Designing a minibinder for the thioesterase YigI

A tryptophan stands out from a helix near the start of YigI, a medium/long-chain acyl-CoA thioesterase from Gammaproteobacteria. A leucine and two acidic residues share that helix, and a nearby loop offers an arginine and an aspartate. Our 66-residue minibinder meets this site with its first and third helices. All structures and binding outcomes here are computational estimates, and none has been measured.

Target sequence: MSDLLELGRWSLSQQPFSCLMETKFEKAEKGDVVLSLDVRDEFKQNYGAVHGGVISYMIDVGLAYAAASEIRDCVTSELKINYLRPAVGEKIVARAKSIHVGSRQVVCECQVFSRHAEEEILVAIGIGTVNRVTDNRQN

Starting binder: SAEFRRKFRAHLNVFIDIIEDKDPDETNAERAARFQKQIDALTAELGPQVSAKTMNVFERIRDKYQ

Folding the sequences together gives this model.
Amino acid sequence: MSDLLELGRWSLSQQPFSCLMETKFEKAEKGDVVLSLDVRDEFKQNYGAVHGGVISYMIDVGLAYAAASEIRDCVTSELKINYLRPAVGEKIVARAKSIHVGSRQVVCECQVFSRHAEEEILVAIGIGTVNRVTDNRQN
Amino acid sequence: SAEFRRKFRAHLNVFIDIIEDKDPDETNAERAARFQKQIDALTAELGPQVSAKTMNVFERIRDKYQ
């Protein structure tokens, strides 16, 4: 297990919401991260598909970690999500990558898959901007 | 406390900098020593406030190079 992945797993363990979701860090490379979670009944909306809020969480955490692997202290500025298909598998996988690393911003993309057995179906995509935190505490 | 979180974050950032600075001329022993120096600095400044679980993560990373 790489050093960055071990720190990523520790970082998730320090976030109560990610612990509640039982999110797992699967891969951590600079600008390229993979996270997953196992679907529980609490995550489902009517008719058995995973709630869009769970998908949105996976994109948010994926973009944040992809950006954090490029820049240390950062905060998400904006996020756009397209929900493509219902997520009906037993596992959700988020694959996030940095696509532009600027002096003050990182632009990241994330693809979210629903996995059933060995098959994955793309269910959502996201793109977001993550800003470097400055020392002067500007909000 | 906000002061603890700020100081801890500074130590964590140095640890991450070491992880990402892969010097091809550095031996494993030299790399372990860099991690140990940062673990010692964290322990000296914040040791009583840092959980054993958190310290174990840094120690496991160092131990990969011993």
């Amino acid at each position: 297990m790489s050093d960055l992945l071990e720190l990523g797993r520790w970082s998730l363990s320090q976030q109560p919401f990610s612990c509640l979701m039982e999110t797992k860090f699967e891969k951590a490379e600079k600008g390229d991260v993979v996270l997953s979670l196992d679907v529980r009944d609490e995550f489902k909306q009517n008719y058995g598909a995973v709630h869009g809020g769970v998908i949105s969480y996976m994109i948010d955490v994926g973009l944040a970690y992809a950006a954090a692997s490029e820049i240390r202290d950062c905060v998400t500025s904006e996020l756009k999500i397209n929900y493509l298909r219902p997520a009906v598998g037993e596992k959700i996988v988020a694959r996030a990558k940095s696509i532009h690393v600027g002096s003050r911003q990182v632009v990241c993309e994330c693809q979210v898959f629903s996995r059933h057995a060995e098959e994955e179906i793309l269910v959502a995509i996201g793109i977001g901007t993550v800003n470097r935190v400055t020392d002067n505490r500007q909000n | 406390s906000a002061e603890f979180r700020r100081k801890f974050r500074a130590h964590l950032n140095v640890f991450i900098d070491i992880i990402e600075d892969k010097d091809p001329d550095e031996t494993n022993a030299e790399r372990a020593a860099r991690f140990q120096k940062q673990i010692d600095a964290l322990t000296a400044e914040l040791g009583p406030q840092v959980s054993a679980k958190t310290m174990n993560v840094f120690e496991r990373i160092r131990d990969k190079y011993q």

Each step makes one or more changes to the best binder so far, called the incumbent.

Binder V57, in helix 3, rests against target W10. Is binding weaker or stronger with V57F? Neither, by prediction, so the starting design stays. The ring reaches target E6 and L7 as well as W10, while L7 trades contact with binder I19 for I16. The gains and losses may cancel.

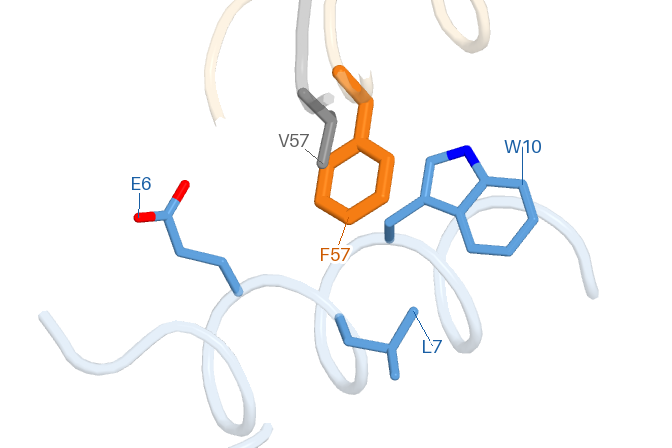
V57F beside target E6, L7 and W10, with the old side chain gray, the new one orange and target residues blue. The close-ups each come from a single predicted structure, whose polar contacts are dashed; only those that persist from model to model count as bonds in the text.

Binder K37, in helix 2, has no lasting contact with the target, while K53, in helix 3, grazes target S13 and V57 meets W10. Is binding preserved with K37R/K53S/V57F? It is predicted to be essentially preserved, and the incumbent stays. F57 again spans target E6, L7 and W10. Neither R37 nor S53 finds a steady partner, which may be why they add nothing evident.

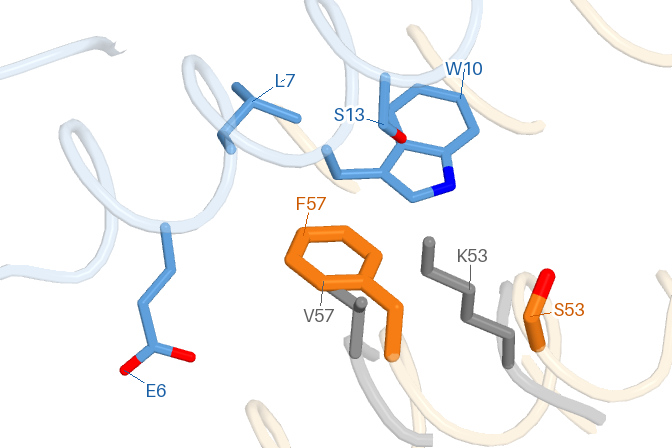
V57F and K53S with target E6, L7, W10 and S13.

Binder Y65, at the end of helix 3, lies against target D3 and hydrogen-bonds to it. Could Y65D weaken the interaction? Yes, predicted binding falls sharply, and the change is dropped. The variant cannot be placed reliably on the target. Aspartate lacks the ring and the hydroxyl donor, and its negative charge probably repels D3.

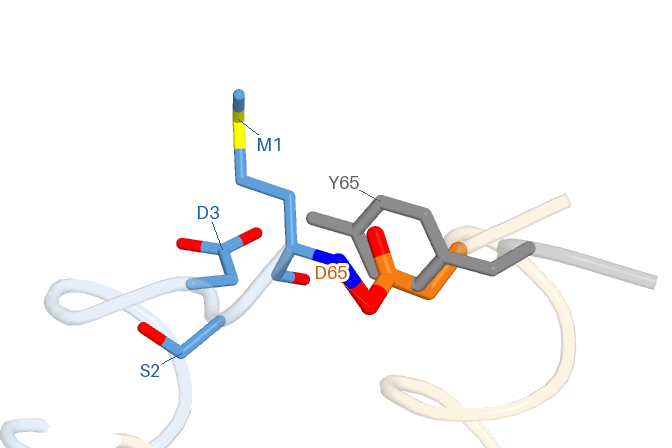
Y65D with target M1, S2 and D3.

Binder R60, in helix 3, forms a salt bridge with target E6. In what direction, if any, would R60H move binding? Upward, in the prediction, and this variant becomes the incumbent. H60 hydrogen-bonds to E6 and sits against it. Elsewhere, binder N13 gains a backbone hydrogen bond with target R72, and binder E20 loses its salt bridge to target K30. A compact polar ring may fit beside E6 better than a long, flexible arginine.

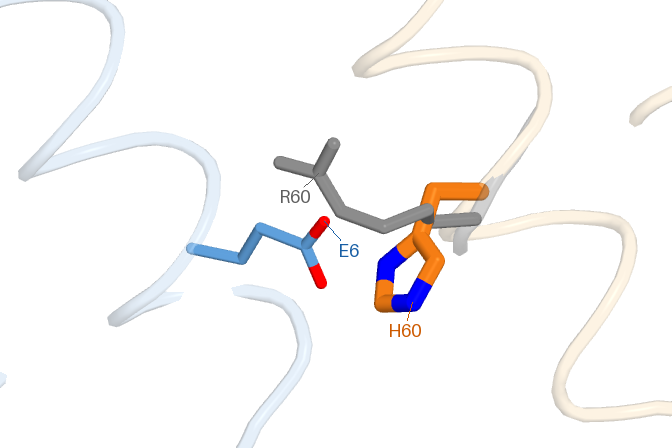
R60H with target E6.

Binder N13, in helix 1, leans on target R72 and shares that backbone bond with it. Binder K53 now hydrogen-bonds to target S13, and V57 still touches W10. How does N13D/K53E/V57F fare against the incumbent? It is predicted to fare better, and all three changes are carried forward with H60. D13 keeps the backbone bond, E53 bonds to S13, and F57 covers target E6, L7 and W10, although L7 loses several other binder contacts. An acid near the positive R72 may help, but this step cannot assign the credit to any one change.

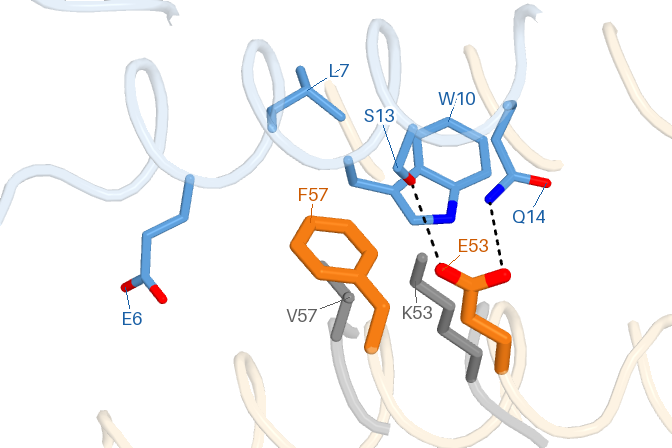
V57F and K53E with target E6, L7, W10, S13 and Q14.

Binder K64, in helix 3, forms salt bridges with target D3 and E6, lies along E6 and hydrogen-bonds to the backbone of target M1. Is binding weaker or stronger with K64P? Much weaker, by prediction, so lysine stays. No dependable bound arrangement emerges. Proline removes the positive charge and probably distorts the end of the helix too.

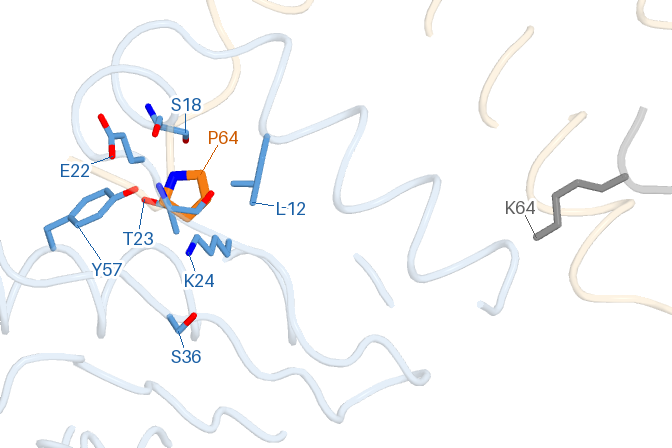
K64P, laid onto the earlier design's pose, with target residues including L12, S18 and E22.

Serine can replace the same lysine, the partner of target M1, D3 and E6, without proline's backbone constraint. Is binding preserved with K64S? No, predicted binding is reduced, and the incumbent holds. S64 only brushes D3. It seems too short to span the two acids, and it has no charge to attract them.

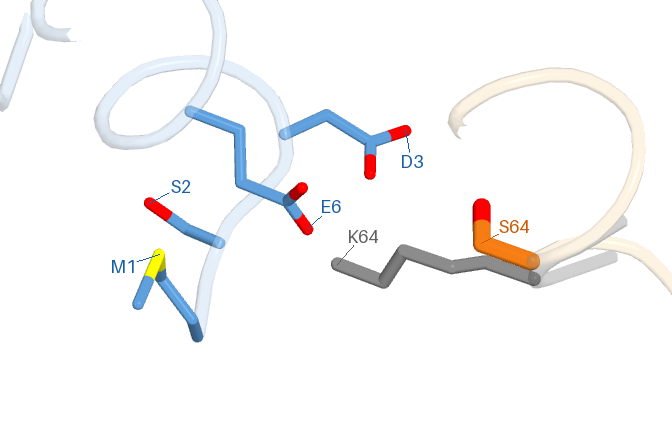
K64S with target M1, S2, D3 and E6.

Binder R9, in helix 1, rests on target D73. Binder F57 covers target E6, L7 and W10, and K64 holds M1, D3 and E6. Could R9P/F57Y/K64Y weaken the interaction? Yes, it is expected to weaken it greatly, and the set is discarded. The variant's placement is too uncertain to read contacts from. A proline within helix 1 and the loss of lysine's charge are both plausible causes, and the effect of F57Y cannot be separated from theirs.

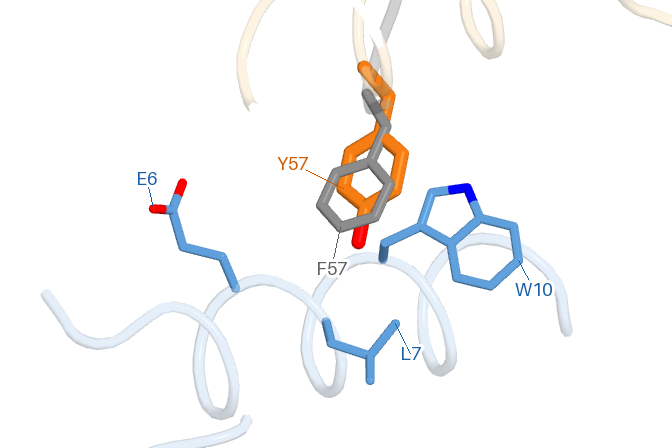
F57Y, laid onto the earlier design's pose, with target E6, L7 and W10.

In helix 1, binder D17 forms a salt bridge with target R72 and binder I19 touches target D3. In helix 3, binder I61 touches target E6. Which way, if any, would D17V/I19D/I61Y move binding? Steeply downward, in the prediction, and none is kept. The modelled complex is unreliable. Removing a salt bridge, putting an acid beside D3 and crowding E6 could each contribute.

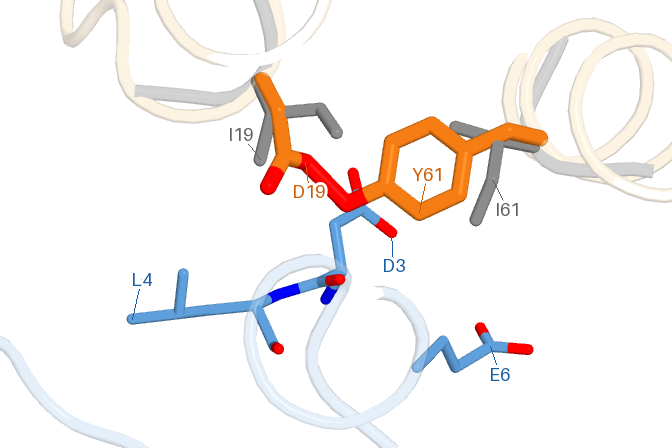
I61Y and I19D, laid onto the earlier design's pose, with target D3, L4 and E6.

Binder E53 hydrogen-bonds to target S13. How does E53R compare with the incumbent? It fares about equally in predicted binding, so E53 remains. Arginine merely skims target S13 and Q14. Since the charge reverses and the bond disappears at little cost, this position probably contributes little.

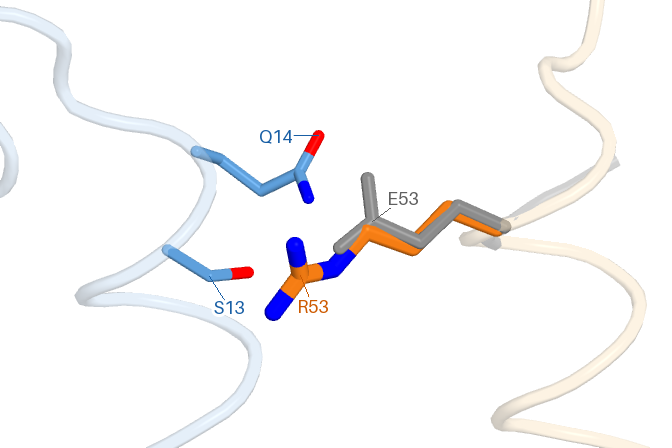
E53R with target S13 and Q14.

Binder F8, in helix 1, sits against target W10. Does F8E make binding weaker or stronger? Neither, as computed, and F8 stays. Glutamate makes no lasting target contact, while binder I61 gains one with target D3. F8 may be dispensable because binder L12, T54 and F57 also surround the tryptophan.

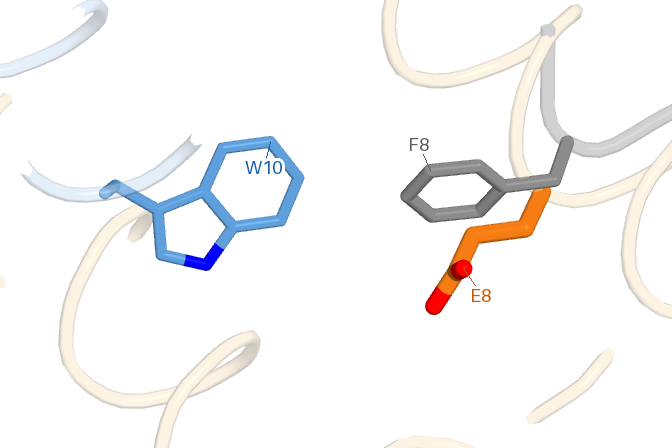
F8E with target W10.

Binder F57 spans target E6, L7 and W10. Is binding preserved with F57I? No, it is predicted to drop, and phenylalanine is retained. Isoleucine reaches only W10, and among other shifts binder D13 loses its backbone bond with target R72. A shorter, branched side chain may cover this patch less well. Valine matched phenylalanine in the starting design, however, so the ring's advantage seems to depend on the changes adopted since.

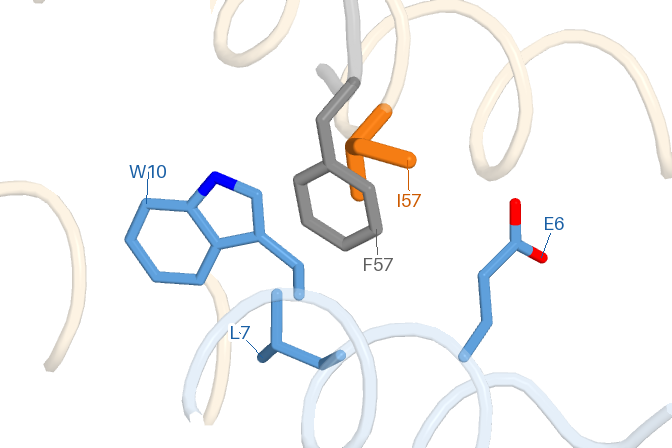
F57I with target E6, L7 and W10.

Binder D63, in helix 3, has no steady partner on the target. Could D63N weaken the interaction? That is unlikely, as it is predicted to strengthen it, and the variant becomes the incumbent. N63 has no steady partner either, and binder T54 loses its hydrogen bond to target W10, so the contacts do not explain the gain. One possibility is that less negative charge helps this end of the helix approach target D3 and E6.

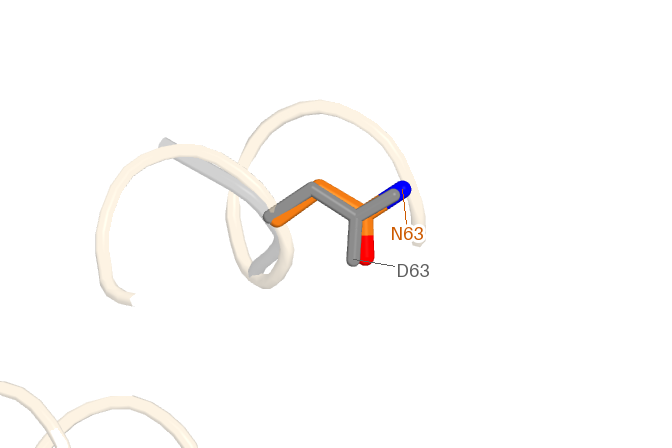
D63N, with no target residue close enough to be drawn.

In this incumbent, binder K64 still joins target M1, D3 and E6. In what direction, if any, would K64H move binding? Far downward, by prediction, so the change is rejected. Histidine hydrogen-bonds to both acids, but the salt bridges and the bond to M1 are gone, and binder Y65 no longer rests against D3. A shorter, mostly neutral ring appears to be a poor substitute for lysine's charged tip.

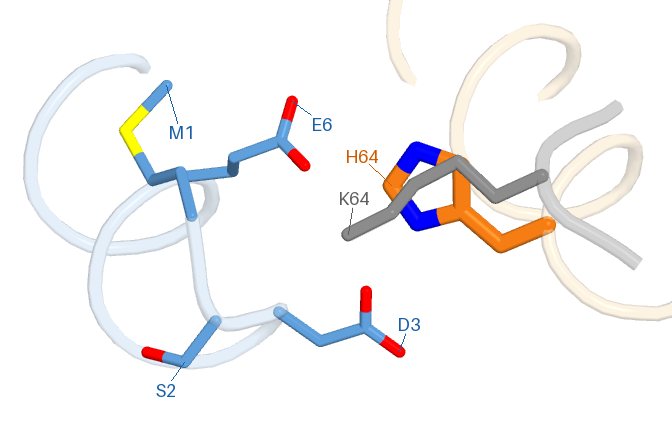
K64H with target M1, S2, D3 and E6.

Binder F57 continues to cover target E6, L7 and W10. How does F57L fare? Much worse in predicted binding, and F57 stays. Leucine touches the same residues, but binder I61 and K64 no longer press against E6, and binder D13 loses its backbone bond with target R72. Other contacts appear, so the size of the drop is not fully explained. In this setting, the flat ring may seat its neighbors better than leucine does.

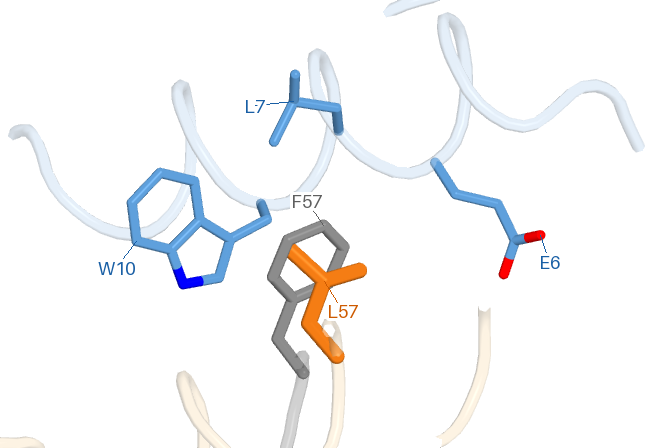
F57L with target E6, L7 and W10.

Binder R9 lies against target D73. Is binding weaker or stronger with R9L? It is predicted to be far weaker, and arginine is kept. Leucine hardly reaches D73, and on the other helix binder K64 and Y65 lose their packing against target E6 and D3. Arginine's length and positive charge probably suit the aspartate and help to position the whole binder.

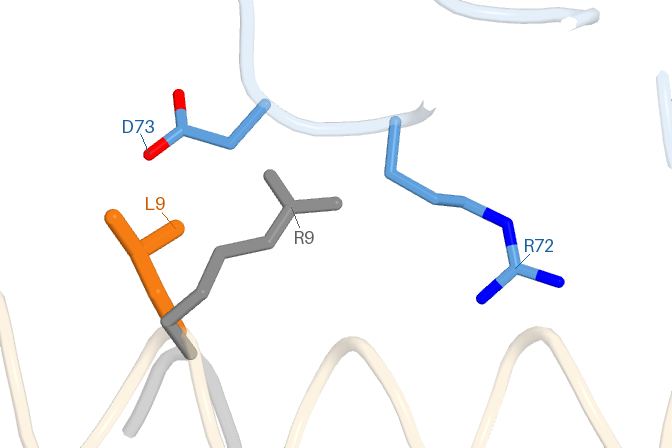
R9L with target R72 and D73.

The best design overall carries N13D/K53E/V57F/R60H/D63N. It is predicted to bind far better than the start, with a confidently modelled interface.

Final binder: SAEFRRKFRAHLDVFIDIIEDKDPDETNAERAARFQKQIDALTAELGPQVSAETMNFFEHIRNKYQ

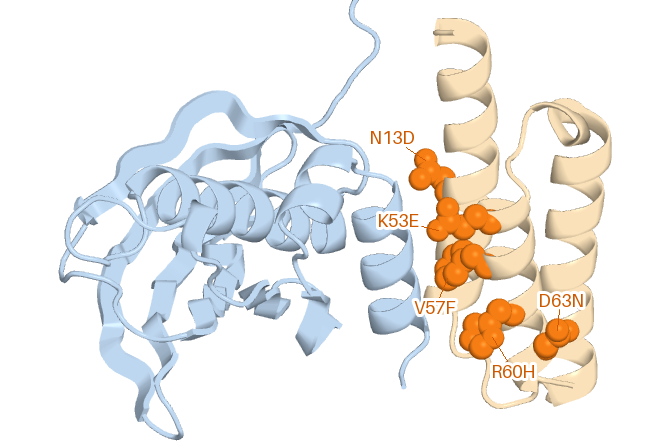
The whole final complex, with the target pale blue, the binder pale orange and side chains that differ from the start as orange spheres.

The predictions favor a binder whose third helix complements the acidic start of the target. That means a long, positive lysine at binder position 64 for target D3 and E6, a tyrosine at 65 against D3, and histidine over arginine at 60 beside E6. Neutral asparagine is preferred to aspartate at 63. With the other adopted changes present, phenylalanine at binder position 57 suits target L7 and W10 better than isoleucine or leucine.

On helix 1, the predictions favor arginine at binder position 9 facing target D73. Binder D13, I16, D17 and E20 gather around target R72, though none is tested alone. Binder positions 8 and 53 tolerate the replacements tried. The predictions argue against an acid at 65, a short or uncharged residue at 64 and leucine at 9, and they suggest keeping proline out of the contacting helices.